The target is a DUF4388 domain-containing protein from Malonomonas rubra.

Target sequence: MTLAQAFSEHLVAGQQGQLVVKFVGDVHLCKILVEDGRAVHISHGRVSPEEILGTLASKTVEWVNFIAGYPVRKKLDFPLHENLIATVSGAAAPAAPAAPAAPTPAAEEAAPQPAAPAAEGPQVAADKVAAAVDGFVDRVGPLGTILAENAAGALGYVSGNPMPMSHYTNFIDALSQEVPEDERGDFIEQFKL

Starting minibinder sequence: PPGRPATEEDWEYFENLVDDYLNPMSSPRFRRRILRLMRDHAREFDPEDQERMRAEAERRLAQ

Co-folded model of the target and the binder:
């Protein structure tokens, strides 16, 4: 799907929501707020709206998603809609298929569900479990606490208790899947028994 | 040493990262990269703003 096709589908009178575009190679999503078919706000990481407009024609769409009814809480003070339409209409760039993005994200699959091993065996002290959670949160940031709680909850673990060694191993493995790849080895080395 | 207060622009970027994380089309690998960006961004700010960002992200995820 081209950017022009996405605009023609979603910038239609009566539409309200958030048009989300992932560009090949970009680390942020491009998000366009739509009110009654008009683009009223655009964001793409920290990039200014003018710079976003200047680069759109050179980007390859990976996917598009429209979230209908998403609230329009922000509007820009310039004619964004007309500039977006002009950019996709006036760009003479041929709509070549996304040929250059050869490296697919084949390196990443959904983390396997930890096996639910027997609950018998040696116990890991609550202090050790808490230290692992703190180390995880340090590496993952603002969502770390809730992500750790979800992983522990999947094992039936209640904070403040010892954790069976088999559950602890699965817990550290599950947490490690959320740790940035370049820090994952250090996390495992520090907390895996 | 303590970090700096977050500006309105800093908050807008953080909220954009939360939107990126929560998008249903975001892959697990993409979400991990967004988590790293959120962590690195939040670390620039004083502890009070770091806590506000944590609380906001948790609030959004619980929705």
């Amino acid at each position: 799907m081209t950017l022009a096709q996405a605009f023609s589908e979603h910038l239609v009178a009566g539409q309200q929501g958030q048009l989300v575009v992932k560009f090949v190679g970009d680390v942020h999503l491009c998000k366009i707020l739509v009110e009654d078919g008009r683009a009223v706000h655009i964001s793409h990481g920290r990039v200014s709206p003018e710079e976003i407009l200047g680069t759109l024609a050179s980007k390859t769409v990976e996917w598009v998603n429209f979230i209908a009814g998403y609230p329009v809480r922000k509007k820009l003070d310039f004619p964004l809609h007309e500039n977006l339409i002009a950019t996709v209409s006036g760009a003479a760039a041929p709509a070549a298929p996304a040929a250059p993005a050869a490296p697919t994200p084949a390196a990443e699959e959904a983390a396997p569900q930890p096996a639910a091993p027997a609950a018998e065996g040696p116990q890991v002290a609550a202090d050790k479990v808490a230290a692992a959670v703190d180390g995880f949160v340090d590496r993952v940031g603002p969502l770390g606490t809730i992500l750790a709680e979800n992983a522990a909850g999947a094992l039936g673990y209640v904070s403040g208790n010892p954790m069976p060694m088999s559950h602890y191993t699965n817990f550290i493995d599950a947490l490690s899947q959320e740790v940035p790849e370049d820090e994952r080895g250090d996390f495992i080395e520090q907390f895996k028994l | 040493p303590p970090g700096r207060p977050a500006t309105e622009e800093d908050w807008e970027y953080f909220e954009n990262l939360v939107d990126d994380y929560l998008n249903p089309m975001s892959s697990p690998r993409f979400r991990r990269r967004i988590l790293r960006l959120m962590r690195d961004h939040a670390r620039e700010f004083d502890p009070e703003d770091q806590e506000r960002m944590r609380a906001e992200a948790e609030r959004r995820l619980a929705q």

All structures and binding outcomes here are computed predictions, and none is measured.

The first mutant puts tryptophan in place of Arg36, a second-helix binder residue that forms a salt bridge with the target's Asp182. Binding is predicted to be about the same, so the starting design remains the current lead. In a shifted pose, the tryptophan packs against target residues Glu178, Val179 and Pro180 and hydrogen-bonds to the Glu178 backbone, which may offset the lost charge pair.

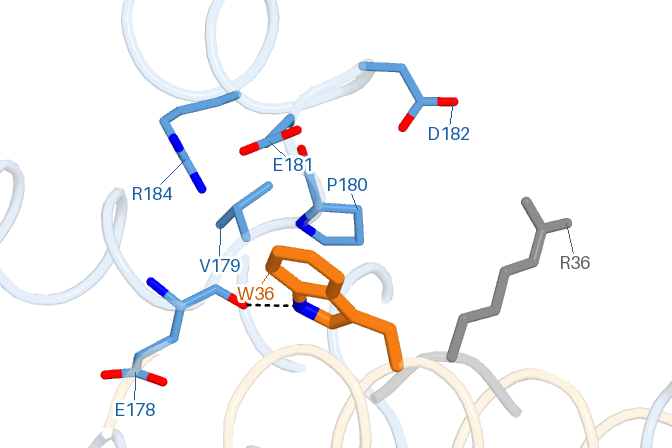
Tryptophan in place of Arg36 near target residues Glu178 to Asp182 and Arg184, with the old side chain gray, the new one orange and the target's residues blue. Only one of the repeated predictions is pictured each time, with dashes for its possible hydrogen bonds; only those that persist from model to model count as bonds in the text.

Tyrosine in place of Leu61 alters a third-helix contact with the target's Leu143 and Ile146. With this change, the target is predicted to be engaged better, and the mutant becomes the current lead. The pose shifts, and the ring keeps both contacts, reaches target Leu147 and hydrogen-bonds to Asn150. Tyrosine probably suits a hydrophobic patch with a polar rim, covering the patch while its hydroxyl meets the edge.

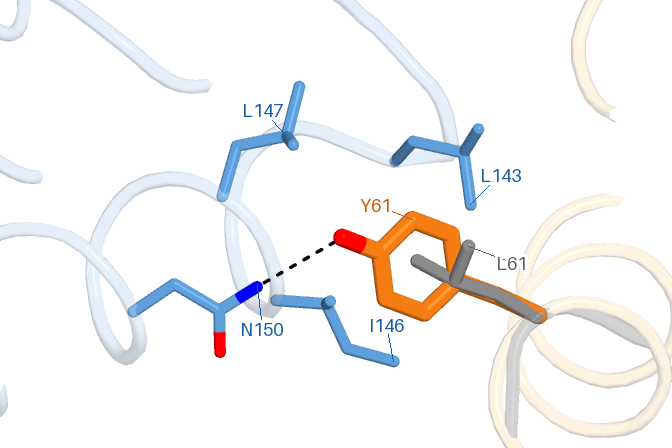
Tyrosine in place of Leu61, with the old binder overlaid on the new pose, beside target Leu143, Ile146, Leu147 and Asn150.

Leucine in place of Arg54 replaces a third-helix side chain that lies against the target's Pro142. The predicted hold on the target is far looser, and the change is dropped. Leucine touches target Leu143 instead, and the binder moves, taking Phe14 and Tyr21 off target Pro142 and Leu143. The long arginine may help seat the binder in a way that a shorter, branched residue cannot.

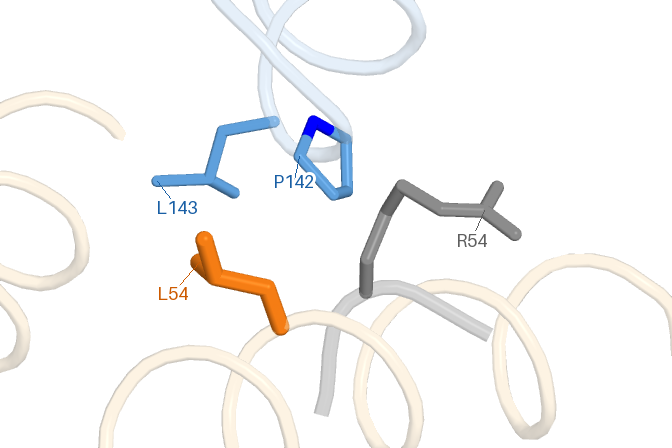
Leucine in place of Arg54, with target Pro142 and Leu143.

The next mutant has aspartate in place of Phe30 and arginine in place of Glu58. The second-helix phenylalanine covers target Val20, Trp63, Asn65 and Ile67, and the third-helix glutamate touches Ile146. The predicted outcome against the current lead is a wash, and neither change is kept. In a shifted pose, Asp30 pairs with target Lys22 and touches Val27, while Arg58 retains Ile146 and pairs with Glu149. The new salt bridges may compensate for the lost aromatic packing.

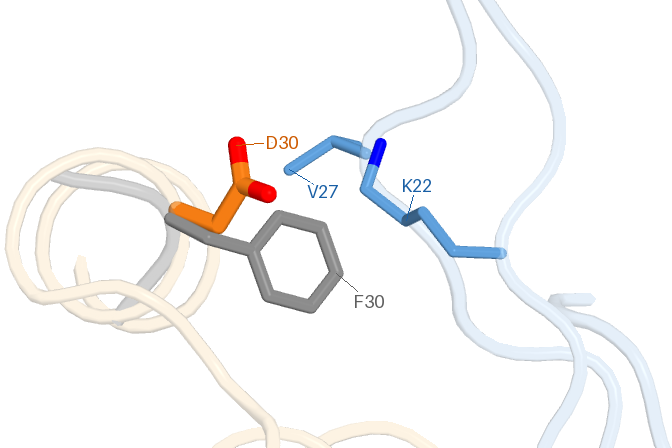
Aspartate in place of Phe30, with the old binder overlaid on the new pose, beside target Lys22 and Val27.

Glutamine in place of Arg32 is combined with lysine in place of Arg39, both on the second helix. Arg32 touches target Glu178 and pairs with Glu181, but lies near the like-charged Arg184. Arg39 packs along target Arg139 to Gly141, bonds to the Arg139 backbone and pairs with Glu183. The prediction is little effect on binding, and the current lead stands. Lysine reproduces every Arg39 contact, while glutamine trades both attraction and repulsion for hydrogen bonds to target Arg184 and the Gln177 backbone, apparently an even exchange.

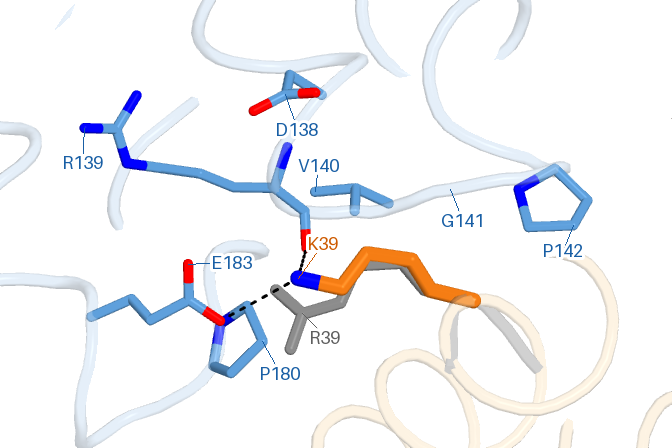
Lysine in place of Arg39, with target Asp138 to Pro142, Pro180 and Glu183.

Another mutant has glutamine in place of Pro28, a second-helix residue with no stable target contact, and isoleucine in place of Arg32, which lies among target Glu178, Glu181 and Arg184. The target is predicted to be engaged better than by the current lead, and both changes are carried forward. Gln28 hydrogen-bonds to target Glu178, Ile32 packs against Glu178 and Pro180, and the binder's Arg29 picks up the salt bridge to Glu181. The added bond and the relief of repulsion may both help, though neither change is tested alone.

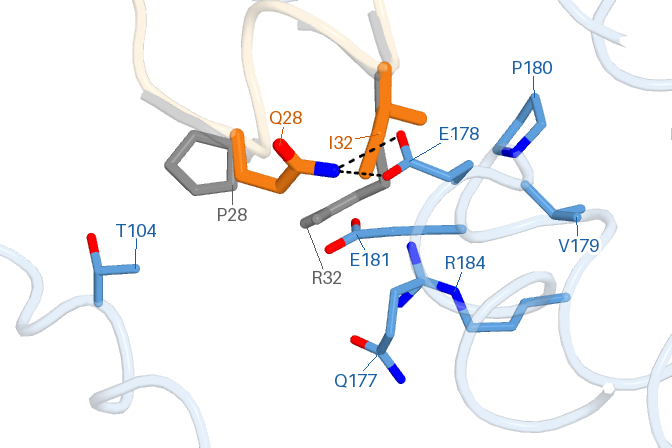
Isoleucine in place of Arg32 and glutamine in place of Pro28, with target Gln177 to Glu181 and Arg184.

Arginine in place of Ile32, which rests on target Glu178 and Pro180, is paired with lysine in place of Ile34, a second-helix residue that only grazes target Leu29. The predicted hold stays about as it was, and neither change is retained. The pose shifts and arginine again sits near target Arg184, while lysine hydrogen-bonds to His28 and the Val27 backbone. Either these effects cancel or the repulsion matters little.

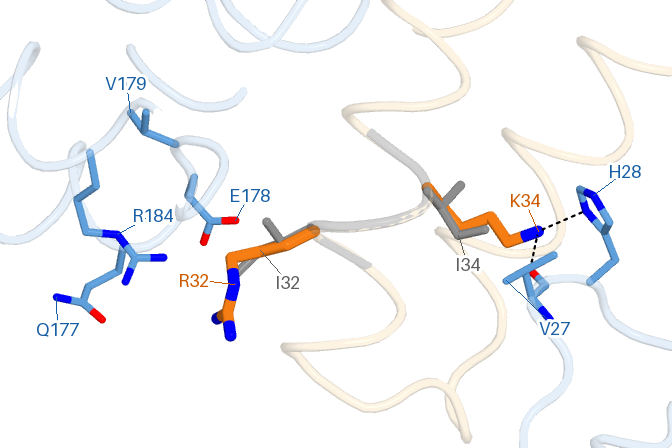
Arginine in place of Ile32 and lysine in place of Ile34, with the old binder overlaid on the new pose, near target Val27, His28, Glu178 and Arg184.

Phenylalanine in place of Leu35 comes with leucine in place of Ala57. On the second helix, Leu35 packs against target Val140, Leu143 and Leu147, and on the third, Ala57 touches Leu143. The predicted outcome is a large loss, and both changes are discarded. Phe35 loses Val140, Leu57 touches Ile146 instead, and the displaced binder gives up its Phe14 and Tyr21 contacts with target Pro142 and Leu143. The added bulk of either or both probably disturbs a close fit.

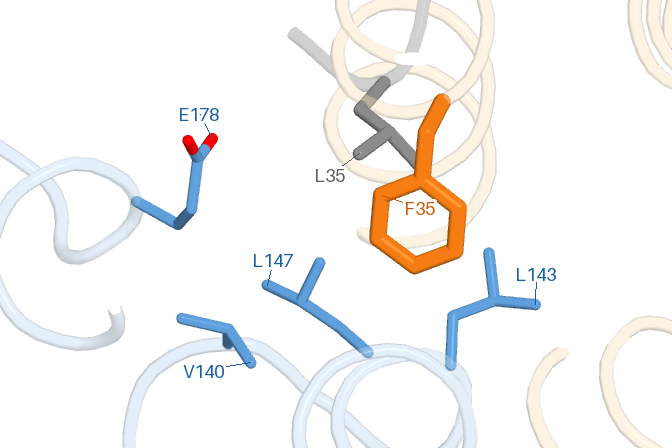
Phenylalanine in place of Leu35, with target Val140, Leu143, Leu147 and Glu178.

Glutamate in place of Leu37 puts a charge where the second helix meets the target's Lys22 and Leu29. No clear effect on binding is predicted, and leucine stays. The glutamate only brushes target His28, and in the shifted pose the first helix trades some contacts for others. The leucine's packing appears dispensable.

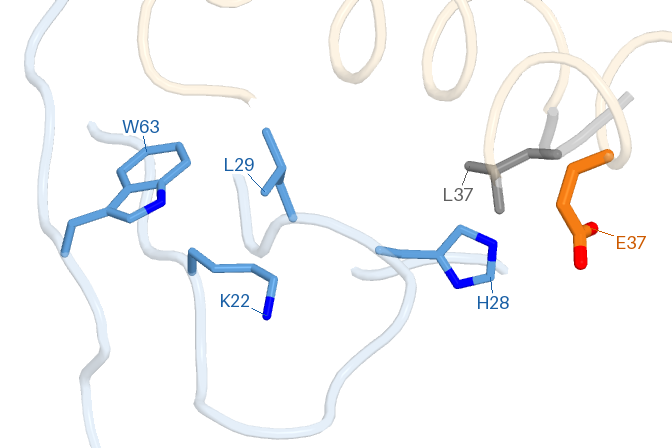
Glutamate in place of Leu37, with target Lys22, His28, Leu29 and Trp63.

Histidine in place of Gln28 and lysine in place of Tyr61 alter, respectively, the hydrogen bond to target Glu178 and the contacts with Leu143, Ile146, Leu147 and Asn150. With these changes, the target is predicted to be engaged worse than by the current lead, which is retained. Histidine makes only glancing contacts, and lysine leaves the hydrophobic patch to pair with target Glu149. One salt bridge seems a poor substitute for the ring and the hydrogen bonds, although the two changes cannot be separated.

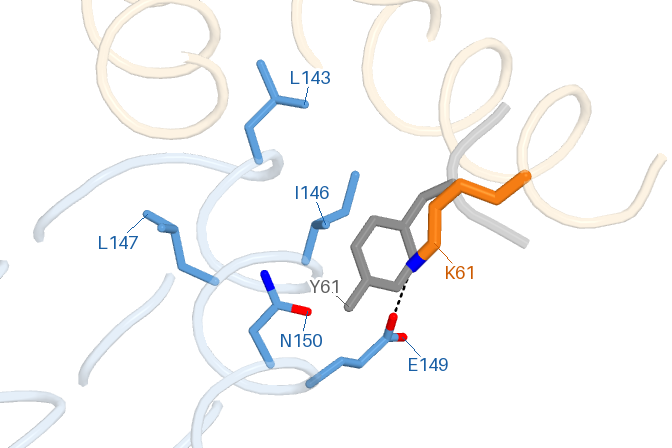
Lysine in place of Tyr61, with target Leu143, Ile146, Leu147, Glu149 and Asn150.

The next mutant carries asparagine in place of Asp20, a first-helix salt-bridge partner of target Lys31, and phenylalanine in place of Leu35, which sits on target Val140, Leu143 and Leu147. The predicted hold is far looser, and neither change is kept. Asparagine loses the salt bridge, phenylalanine trades Val140 for Gly144, and the pose shifts. Both mutants containing Phe35 fare badly, which suggests that the ring is too large here, though each carries a second change.

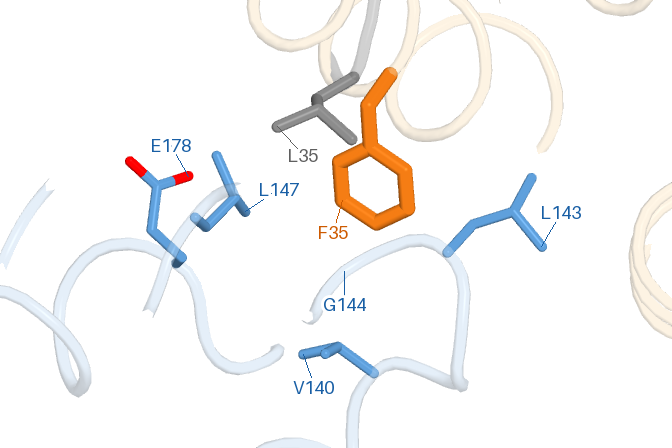
Phenylalanine in place of Leu35, with target Val140, Leu143, Gly144, Leu147 and Glu178.

Phenylalanine in place of Met25 alters a binder loop residue lying on the target's Gly69 and Tyr70. The predicted outcome is about even with the current lead, so methionine stays. The ring keeps both contacts and adds target Pro71, but this extra packing is perhaps too peripheral to matter.

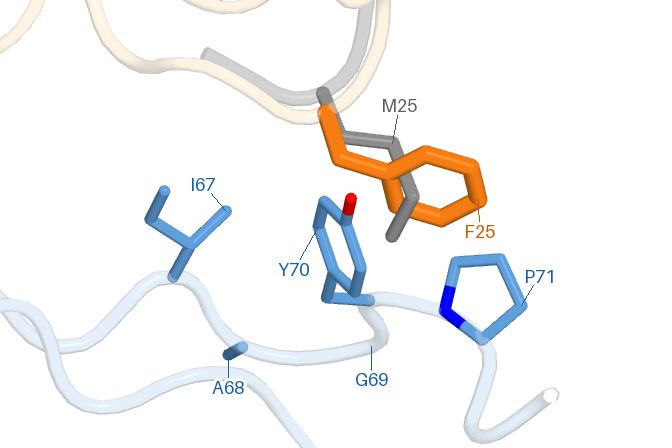
Phenylalanine in place of Met25, with target Ile67 to Pro71.

Threonine in place of Ser27 adds a methyl group to a binder loop residue that skims the target's Asn65. Binding is predicted to be essentially unchanged, and serine is retained. Threonine makes the same marginal contact, so the methyl group probably buries little.

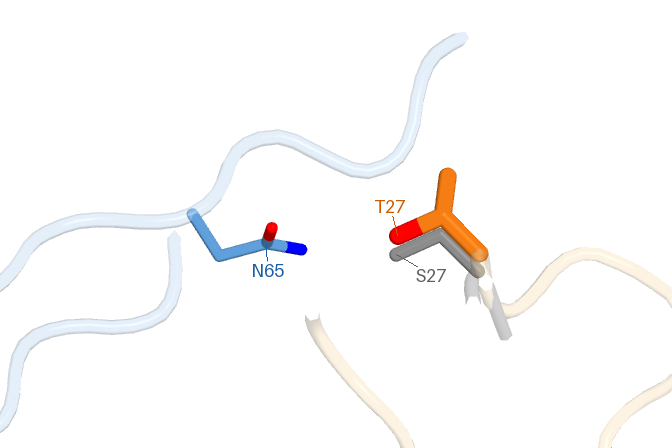
Threonine in place of Ser27, with target Asn65.

Glutamate in place of Arg33 and tyrosine in place of Arg36 remove two positive charges from the second helix. Arg33 packs on target Trp63 and bonds to the Val64 backbone, while Arg36 touches Pro180 and pairs with Asp182. The target is predicted to be engaged far worse, and the mutant is dropped. Glu33 packs against and hydrogen-bonds to Trp63, and Tyr36 keeps only Pro180. The salt bridges to target Asp182 and, from the binder's Arg29, to Glu181 disappear. Since tryptophan at position 36 is tolerated in the starting design, the charge reversal at 33 or the combined loss of positive charge is a likelier cause than losing the Asp182 pair alone.

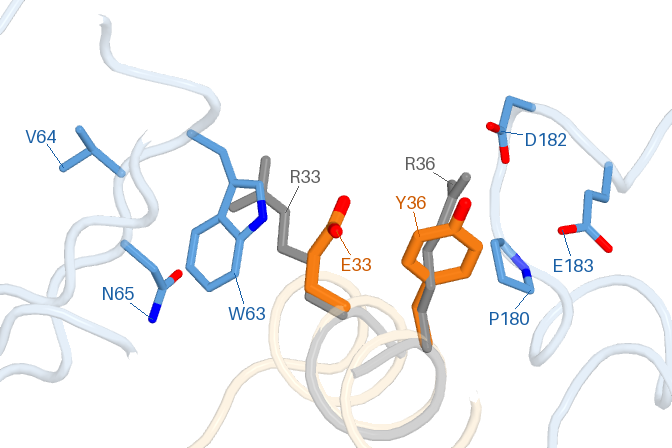
Glutamate in place of Arg33 and tyrosine in place of Arg36, with target Trp63 to Asn65, Pro180, Asp182 and Glu183.

Glutamine in place of Glu9, which touches target Arg46 from the first helix, accompanies lysine in place of Leu37, which touches target Lys22 and Leu29. The predicted hold is much as it was, and the current lead stands. In a shifted pose, glutamine has no lasting contact and lysine lies against target Val27 and His28. Position 37 thus appears to accept either charge.

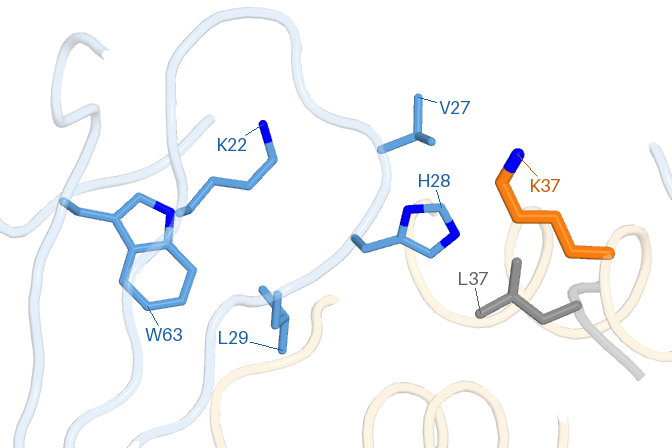
Lysine in place of Leu37, with target Lys22, Val27, His28, Leu29 and Trp63.

Leucine in place of Tyr21 shrinks a first-helix side chain that packs against the target's Leu143. The predicted outcome is a loss, and tyrosine stays. Leucine still touches Leu143, so the direct contact does not explain the result. The binder's Met38 loses target Pro142 and its Ile32 loses Glu178, suggesting that the ring supports neighboring contacts.

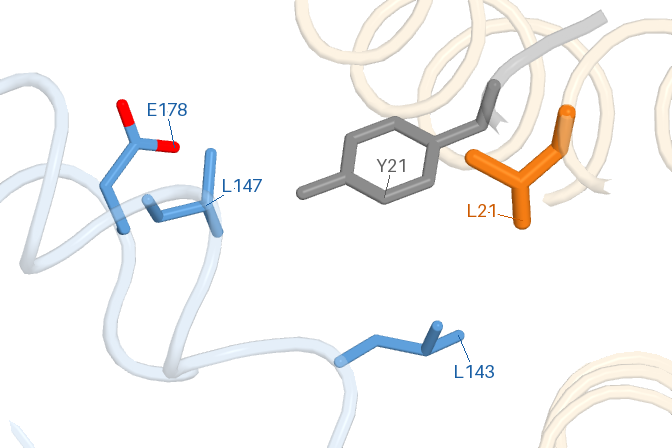
Leucine in place of Tyr21, with target Leu143, Leu147 and Glu178.

Asparagine in place of Pro1, at the binder's N-terminus with no stable target contact, is combined with phenylalanine in place of Ile34, which grazes target Leu29. The prediction is enhanced binding, and this mutant becomes the current lead. Phe34 packs against target His28 and Leu29, and in the shifted pose the binder's Tyr13 hydrogen-bonds to His28 and its Asp10 pairs with Arg46. Asn1 makes no stable contact, so the ring filling an underused space is the likelier cause, although it is not tested alone.

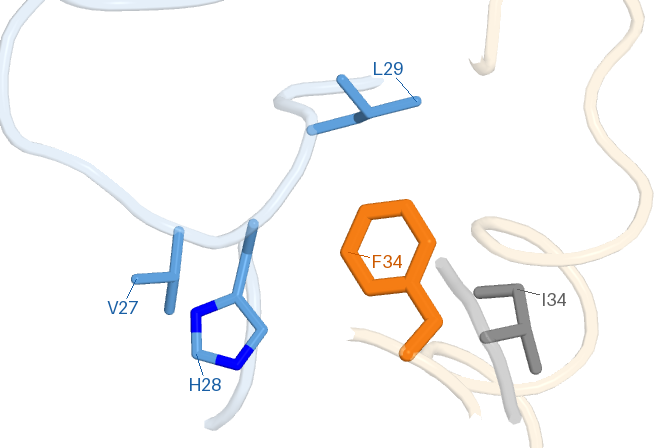
Phenylalanine in place of Ile34, with target Val27, His28 and Leu29.

Isoleucine in place of Arg39 comes with valine in place of Glu58. Arg39 binds along target Arg139 to Gly141 and pairs with Glu183, while Glu58 touches Ile146. With these changes, the target is predicted to be engaged far worse, and both are rejected. Isoleucine packs on target Val140 and Leu143 without the salt bridge or backbone hydrogen bond, valine has no stable contact, and the pose shifts. Mutants with Lys39 or Arg58 are tolerated, so long polar side chains may matter at either position or both.

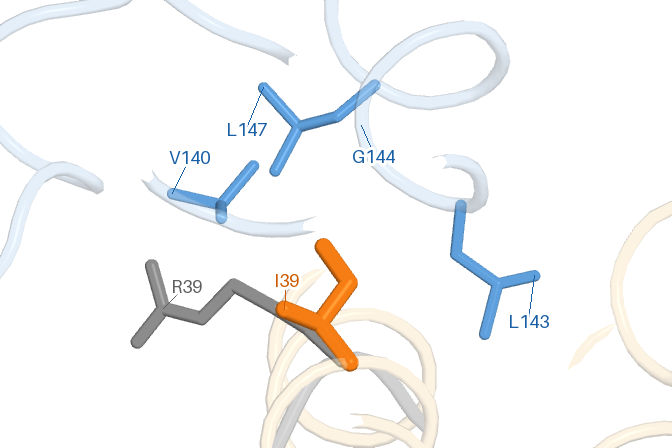
Isoleucine in place of Arg39, with the old binder overlaid on the new pose, beside target Val140, Leu143, Gly144 and Leu147.

The best design overall carries Asn1, Gln28, Ile32, Phe34 and Tyr61. It is predicted to bind far better than the starting design, with a confidently modelled interface.

Final minibinder sequence: NPGRPATEEDWEYFENLVDDYLNPMSSQRFRIRFLRLMRDHAREFDPEDQERMRAEAERRYAQ

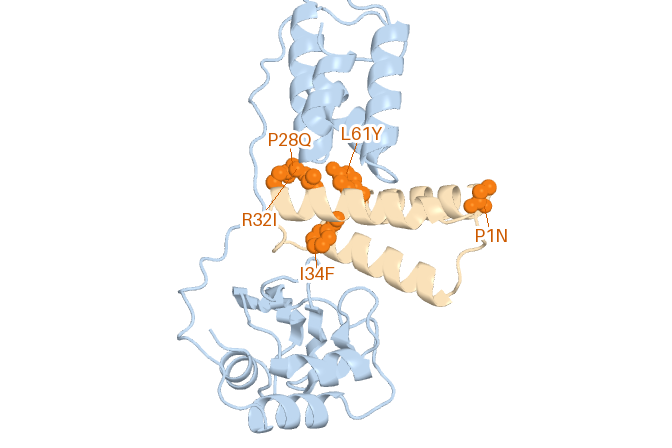
The final complex, with the target pale blue, the binder pale orange and the side chains that differ from the start as orange spheres.

The predictions favor a binder that closely covers the target's hydrophobic patch of Val140, Pro142, Leu143, Ile146 and Leu147. Binder Phe14, Tyr21, Leu35, Met38, Arg54, Ala57 and Tyr61 carry this contact. Single changes support tyrosine at 21, arginine at 54 and tyrosine at 61, where the hydroxyl reaches target Asn150. Paired changes suggest a long positive side chain at binder position 39 for target Glu183, glutamine at 28 and isoleucine at 32 near target Glu178, and an aromatic ring at 34 against target His28 and Leu29. Binder positions 25, 27 and 37 appear permissive.

The predictions disfavor leucine at binder positions 21 and 54. Less certainly, because the changes come in pairs, they also disfavor extra bulk at 35 or 57, short hydrophobic residues at 39 and 58, lysine at 61, loss of the acid at 20, and removal of both positive charges at 33 and 36.